The target is an Hpt domain-containing protein from an unclassified Sulfitobacter; the sequence shown may be one domain of it. The site lies on helices, where nonpolar L10, A13, V14, I22 and V25 sit among polar Q6, S17, E21, E29, S56 and S59. The binder is a 120-residue nanobody, numbered sequentially rather than by an antibody scheme.

Target: MIDWEQISVLKEAVGPSAFEEIIVVFFLEVEEAKSKLRDSRATKTIRDTLHFVKGSALSLGFIEFSEHCLRAEKELALGESMQPVIEDLFTIYEKSKLQFLTSCGSKSRAIAQTAPKFHHS

Starting nanobody: QVQLQESGGGLVQPGGSLRLSCAASGSPGRIFAMGWYRQAPGKQREQVATIRLLGKTNYADSVKGRFTISRDNAKNTVYLQMNSLKPEDTAVYYCNAAYVSYSGRVEESWGQGTQVTVSS

Computed backbone of the complex, before any changes:
């Protein structure tokens, strides 16, 4: 569902503080995407939104959510009804977000206080 | 791979101002930091200013109060407003971006640089 090895490698590479910023922005971007997917009837907007969140999720190890974004892109291209596809996608996202927050919450706060320097900050 | 294009360099008198721009393009993944570095002849490249994803900035002591870094997230563009320029600010200014690629790896990209010359 989540690639925890990828998350661990990324967190070590950027440091805890930068990693927290990346995750916060990712969640904010997905919430914005959910609003666009609910409200839009424009095929281009739906496609661009799905493509964007698919790439973001994949780069951060949210692999199941990314796979469902890919499936939604394919369903859209085939002209399928998108309401049930989008609702399933939201269910997978909320499950993945909860799994992440439950596993990382207290550890993330403690680690953020001792973050190693990355050469840009 | 992120590609960076700087603009806005030039020749200016002491006390003058310049504004540098750096636009990121390509298939960037997630850019989580951008910044400006400079290299004067015979010196090592040094950090001038950085800006992180949530807007936290960092400045070299030598430029604090004179230089301001800012970002337009919609365009993946970072700016450096340089005021009260001194001859010591003469250098090639390089844009840098740190990002998480689509493969999930941390990478950096550098621009080709833009010359800033502060001279009477």
């Amino acid at each position: 569902m989540i690639d925890w090895e990828q998350i661990s490698v990324l967190k070590e590479a950027v440091g805890p503080s930068a990693f927290e910023e990346i995750i916060v922005v990712f969640f904010l971007e997905v919430e914005e995407a959910k609003s666009k997917l609910r409200d839009s009837r424009a095929t281009k907007t739906i496609r661009d939104t799905l493509h964007f969140v698919k790439g973001s999720a994949l780069s951060l190890g949210f692999i199941e959510f990314s796979e469902h974004c890919l499936r939604a892109e394919k369903e859209l291209a085939l002209g399928e009804s998108m309401q049930p596809v989008i609702e399933d996608l939201f269910t997978i996202y909320e499950k993945s977000k909860l799994q992440f927050l439950t596993s990382c919450g207290s550890k993330s706060r403690a680690i953020a206080q001792t973050a190693p320097k990355f050469h840009h900050s | 791979q992120v590609q960076l294009q700087e603009s806005g360099g030039g020749l200016v008198q002491p006390g003058g101002s310049l504004r540098l721009s750096c636009a990121a393009s390509g298939s960037p993944g997630r850019i989580f930091a951008m910044g400006w570095y400079r290299q004067a002849p015979g010196k090592q490249r040094e950090q001038v200013a950085t800006i992180r994803l949530l807007g936290k900035t960092n400045y070299a002591d030598s430029v604090k109060g004179r230089f301001t870094i800012s970002r337009d997230n919609a365009k993946n563009t970072v700016y450096l407003q340089m005021n009260s320029l001194k001859p010591e600010d003469t250098a090639v200014y390089y844009c840098n971006a740190a990002y998480v690629s689509y493969s999930g790896r941390v990478e950096e990209s550098w621009g080709q640089g833009t010359q800033v010359t502060v001279s009477s």

All structures and outcomes here come from comparing computed models of the complex, not from measurement. Replacements are always in the binder, and each variant is made from, and judged against, the best design so far.

## Variant 1: L54→K

Grafting L54→K onto CDR2 loosens the predicted grip. Leucine lies against target E21 and V25, whereas lysine keeps only E21, and binder R30 also loses target F26. A positive charge beside a glutamate apparently does not repay the lost nonpolar packing.

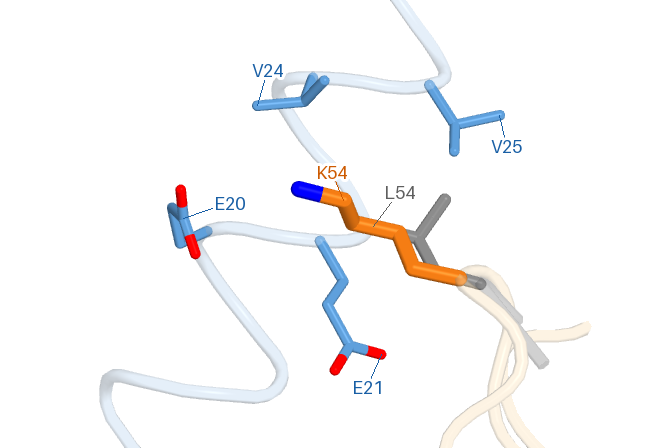
L54→K beside target E21 and V25, with the old side chain gray, the new one orange and target residues blue. Each close-up shows one of several predicted models, with close polar atoms joined by dashes; the text follows the consensus of the predictions, so the two can differ.

## Variant 2: L53→A/S101→D/Y102→D

L53→A/S101→D/Y102→D is expected to weaken binding greatly, and the model cannot place the binder reliably. In the starting design, binder L53 covers target E21, I22 and V25, while CDR3 residues S101 and Y102 lie by target S59 and G55. Both the shortened side chain and the added negative charges could be responsible.

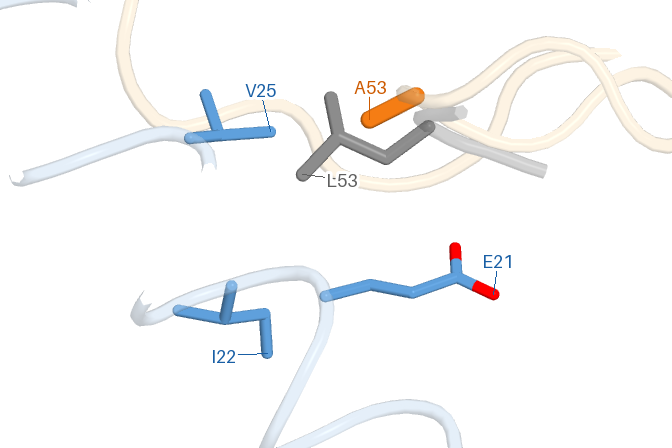
L53→A with target E21, I22 and V25.

## Variant 3: R30→I/F32→Y/A98→K

With R30→I/F32→Y/A98→K, predicted engagement falls. In CDR1, arginine forms a salt bridge with target E29 and a hydrogen bond to target S56. Isoleucine can make neither, and rests against target I22 and L60. Binder positions 32 and 98 both lose target F118. The missing polar bonds are a plausible cause, though not an isolated one.

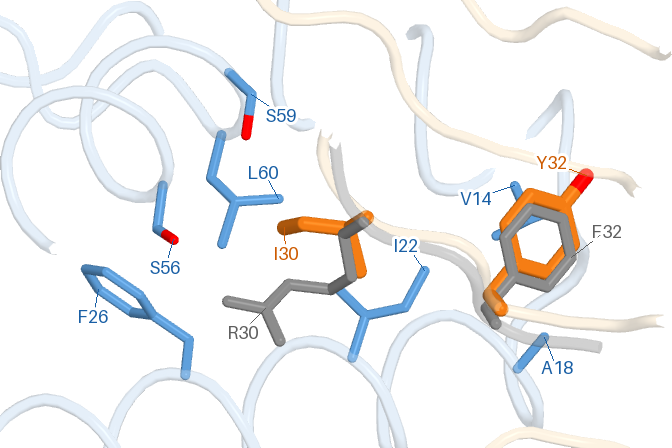
R30→I/F32→Y among target V14, I22, S56 and L60.

## Variant 4: G104→Q

Once G104→Q is made, the modelled interaction is undermined. This CDR3 glycine only grazes target Q6, L10 and S59. Glutamine leans on Q6 and hydrogen-bonds to the backbone of target L58, but binder R30 loses target F26. The added contacts may come at the price of a small shift in the fit.

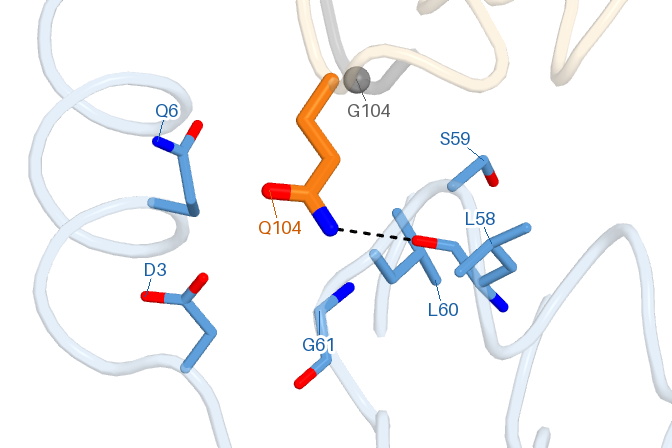
G104→Q near target Q6, L58 and S59.

## Variant 5: T50→I/L53→F/L54→V

When T50→I/L53→F/L54→V is modelled, the complex is severely destabilized, with no dependable binding arrangement. Binder T50 has no lasting contact to lose, but both leucines lie on the target helix bearing E21 and V25. All the new residues are hydrophobic, which suggests that shape matters here as well as nonpolar character.

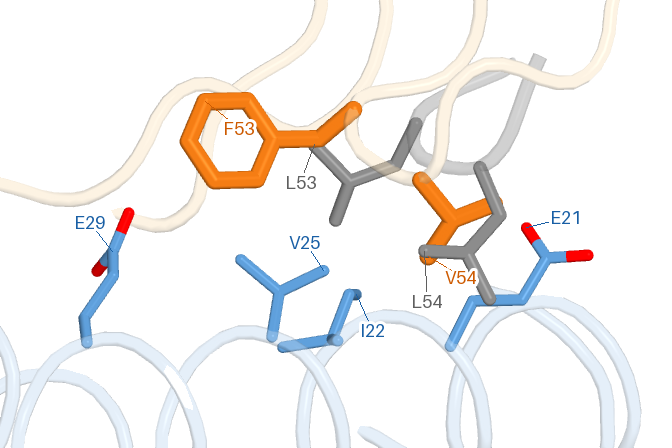
L53→F/L54→V with target E21, I22 and V25.

## Variant 6: F32→Y

F32→Y alone improves the predicted grip and is carried forward. The ring stays on target V14 and I22 and exchanges F118 for A18, while the backbone of binder G104 gains a hydrogen bond to target Q6. The new hydroxyl has no evident bonding partner, so the gain may reflect better seating. The loss in variant 3 now seems to belong to its other replacements.

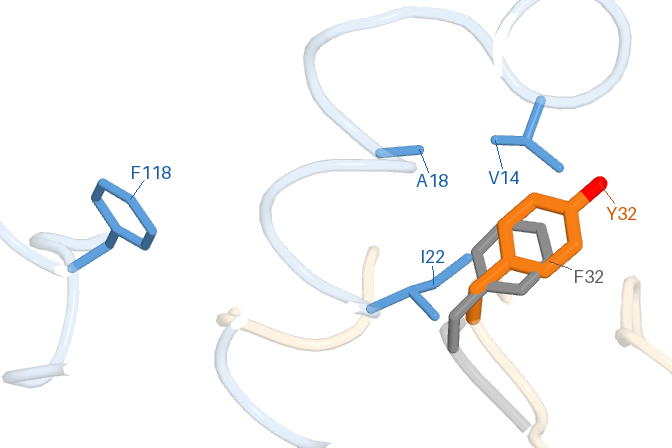
F32→Y with target V14, A18, I22 and F118.

## Variant 7: A98→G/V100→I/Y102→G

A98→G/V100→I/Y102→G is expected to strengthen binding, and all three CDR3 replacements are kept. Isoleucine retains valine's contact with target L10 and, being one carbon larger, also reaches target I22. The glycines sacrifice little, since binder A98 is by now out of steady contact and Y102 only brushes target G55 and S59. Fuller nonpolar packing is a reasonable explanation, but V100→I is not tested alone.

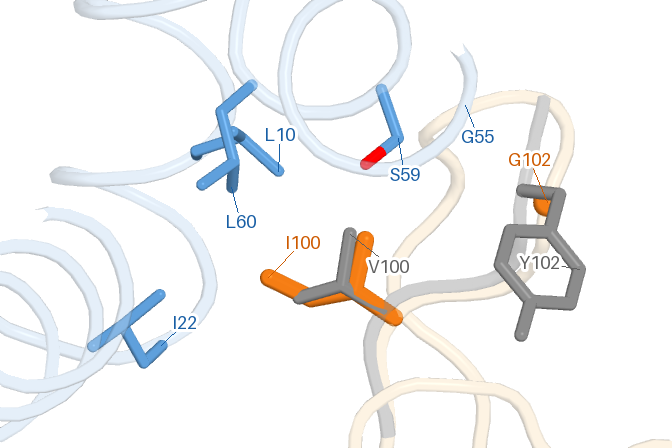
V100→I/Y102→G near target L10, I22, G55 and S59.

## Variant 8: S101→T/S103→R/R105→T

With S101→T/S103→R/R105→T, predicted engagement is comparable to that of the best design so far, which stays in place. Binder position 101 still skims target S59, and positions 103 and 105 make no lasting contact before or after. Binder R30 loses its hydrogen bond to target S56, with little net effect.

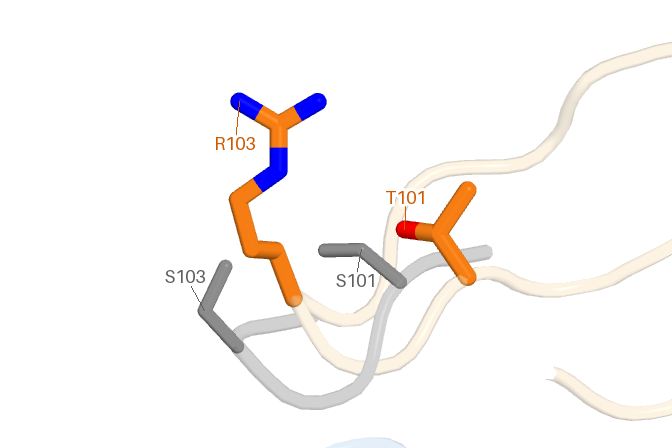
S101→T/S103→R, with no target residue near enough to draw.

## Variant 9: A33→V/S101→T/R105→T

Once A33→V/S101→T/R105→T is made, the modelled interaction is strengthened, and this becomes the best design so far. The contacts do not explain why: binder positions 33 and 105 stay clear of the target, and 101 remains at the edge of target S59. Comparison with variant 8 hints that V33 helps, perhaps by supporting the loop, or that R103 had offset a benefit from the threonines.

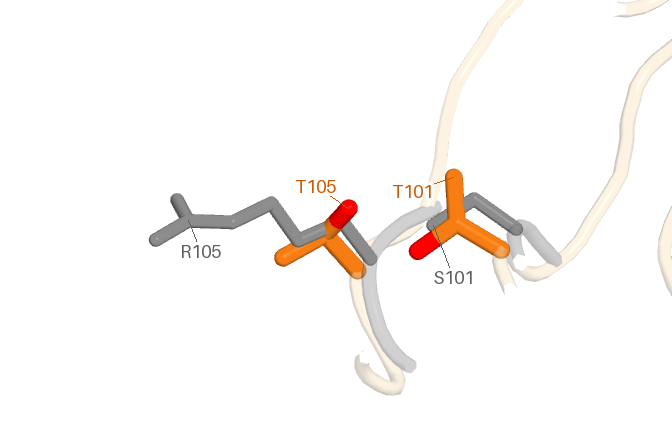
S101→T/R105→T, with no target residue within drawing range.

## Variant 10: R52→P/L54→F/G104→Y

Modelling R52→P/L54→F/G104→Y yields a far less stable complex with no trustworthy placement. Binder R52 normally hydrogen-bonds to target S17, lies along A18 and forms a salt bridge with E21. Proline cannot supply those polar bonds and constrains the backbone. The aromatic rings also add bulk at two contact points, so the blame cannot be apportioned.

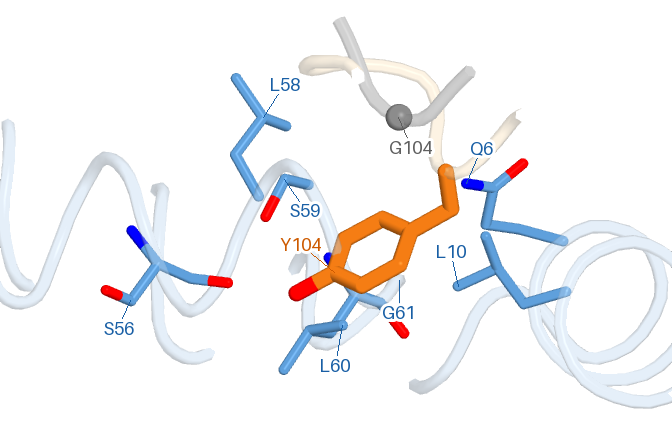
G104→Y, laid onto the earlier design's pose, near target Q6, L58 and S59.

## Variant 11: L53→V/G102→Q/V106→M

Introducing L53→V/G102→Q/V106→M greatly loosens the predicted grip. The shorter valine at binder position 53 keeps target V25 but trades I22 for E21, and binder R30 also loses I22. Methionine adds target L10 to the A13 and V14 already covered, binder L54 gains target V24, and glutamine merely grazes the surface. These gains may not make up for weaker packing around I22.

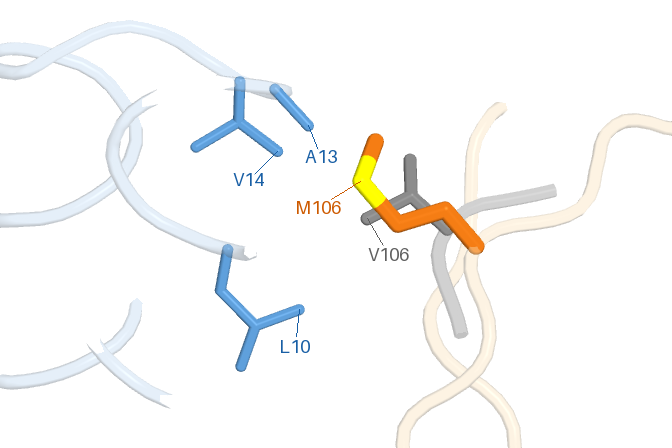
V106→M with target L10, A13 and V14.

## Variant 12: L54→Y

L54→Y is expected to weaken binding sharply. Tyrosine stays on target E21 but contacts V24 in place of V25. As the only replacement, it accounts for the loss, probably because a long, flat ring cannot settle where the branched leucine does.

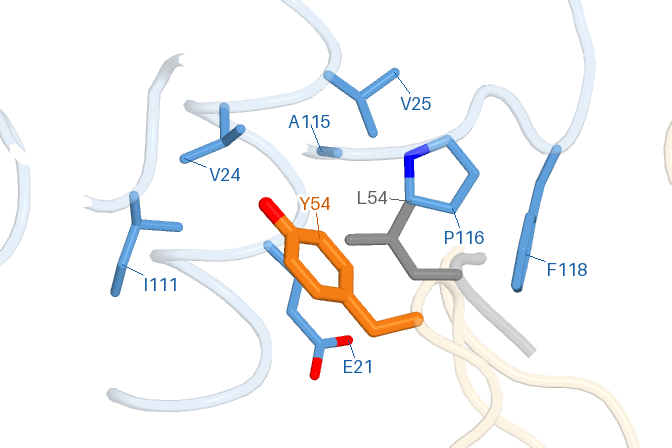
L54→Y beside target E21, V24 and V25.

## Variant 13: R30→K/R52→Q/G104→Y

Under R30→K/R52→Q/G104→Y, predicted engagement drops steeply. Lysine preserves the salt bridge to target E29 but loses S56 and I22. Glutamine hydrogen-bonds to target S17 and E21 but gives up the charge pairing. Tyrosine lies on target L58 and S59, without glycine's backbone bond to target Q6. Binder K56 gains a bond to target S17, yet these substitutes seem unable to match the arginines and glycine together.

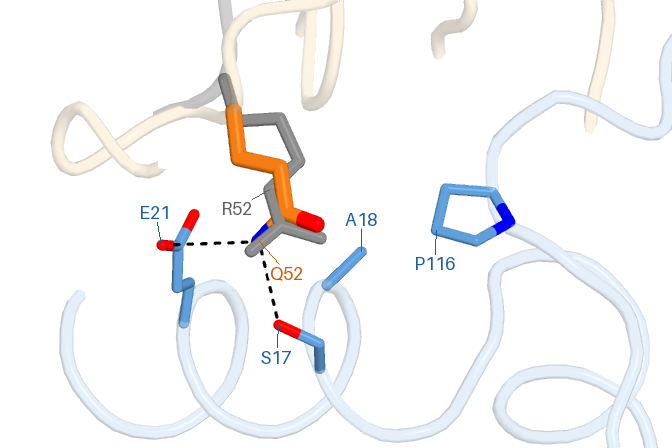
R52→Q with target S17, A18 and E21.

## Variant 14: L54→T/K56→L/G102→Q

After L54→T/K56→L/G102→Q, the modelled interaction is badly undermined. Threonine gains a hydrogen bond to target E21 but no longer reaches V25. Binder positions 56 and 102 remain marginal, by target E21 and S59 respectively. As in variant 1, a polar residue seems a poor exchange for L54, although the other replacements may contribute.

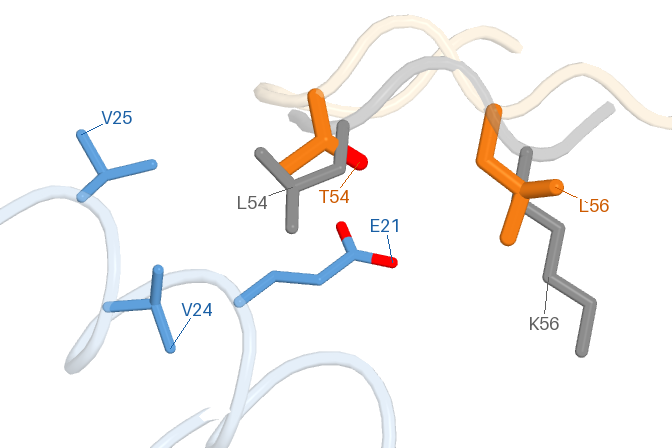
L54→T/K56→L near target E21, V24 and V25.

## Variant 15: R30→I/V33→Y/T101→Y

When R30→I/V33→Y/T101→Y is modelled, the complex is strongly destabilized. Isoleucine touches only target L60, abandoning I22, E29 and S56, and neither tyrosine finds a firm contact. CDR3 appears to shift: binder G102 and S103 gain backbone bonds to target S59 and Q6, while G104 loses Q6 and I100 loses target I22. Binder R52 also leaves target A18. Removing the arginine may let the whole interface slip.

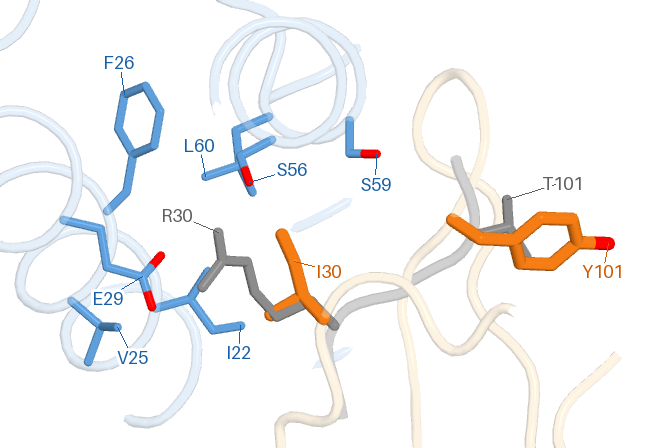
R30→I/T101→Y with target I22, E29, S56, S59 and L60.

## Variant 16: Y32→F/L54→F/T101→Q

Y32→F/L54→F/T101→Q loosens the predicted grip. Binder position 32 keeps target V14 and I22, and 101 still skims target S59. F54 adds target V24 to E21 and V25, so the contacts alone do not explain the decline. Undoing the tyrosine favored in variant 6 may contribute, as may a ring that fits less well than leucine.

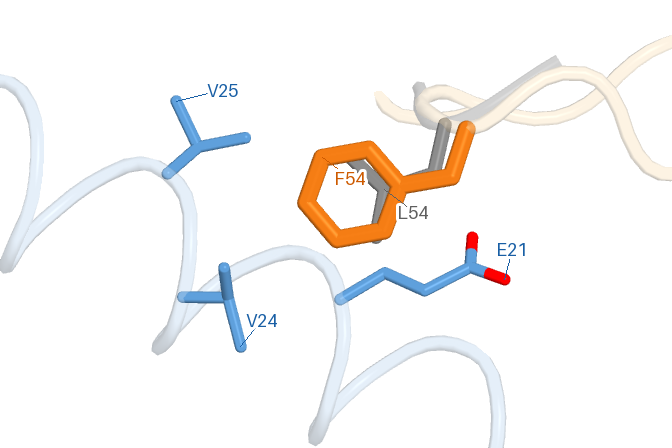
L54→F beside target E21, V24 and V25.

## What the target favors

The best design overall is variant 9, which carries F32→Y/A33→V/A98→G/V100→I/S101→T/Y102→G/R105→T. It is predicted to bind far better than the starting nanobody, with a confidently modelled interface.

Final nanobody: QVQLQESGGGLVQPGGSLRLSCAASGSPGRIYVMGWYRQAPGKQREQVATIRLLGKTNYADSVKGRFTISRDNAKNTVYLQMNSLKPEDTAVYYCNAGYITGSGTVEESWGQGTQVTVSS

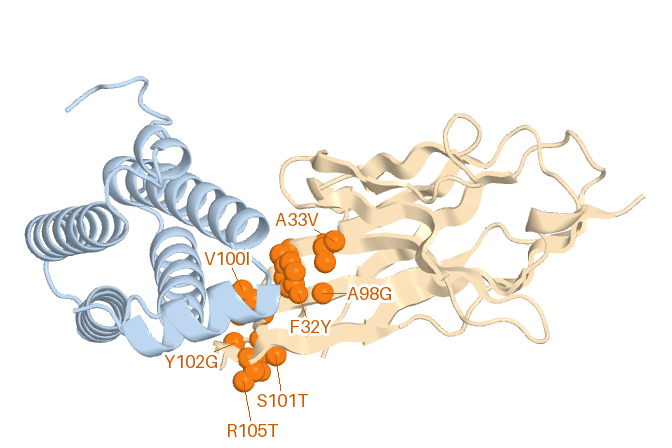
The final complex, with the target pale blue, the binder pale orange and side chains that differ from the start as orange spheres.

The predictions favor nonpolar packing around target I22, supplied by binder R30, Y32, L53 and I100. Position 32 prefers tyrosine to phenylalanine, and both L53 and L54 suit target V25. Binder I100 and V106 extend the aliphatic cover over target L10, A13 and V14.

For the polar contacts, the models favor arginine at binder position 30, facing target E29 and S56, and at 52, facing target S17 and E21, probably because it combines charge, hydrogen bonding and a long packing surface. Glycine is preferred at 104, where the backbone bonds to target Q6.

The predictions argue against polar or aromatic residues at binder position 54, a side chain at 104, and replacing L53 or either arginine, although the evidence for the last three comes only from combined replacements. Positions 101, 103 and 105 appear more tolerant. An extra contact is not in itself a gain when it disturbs the fit of those already there.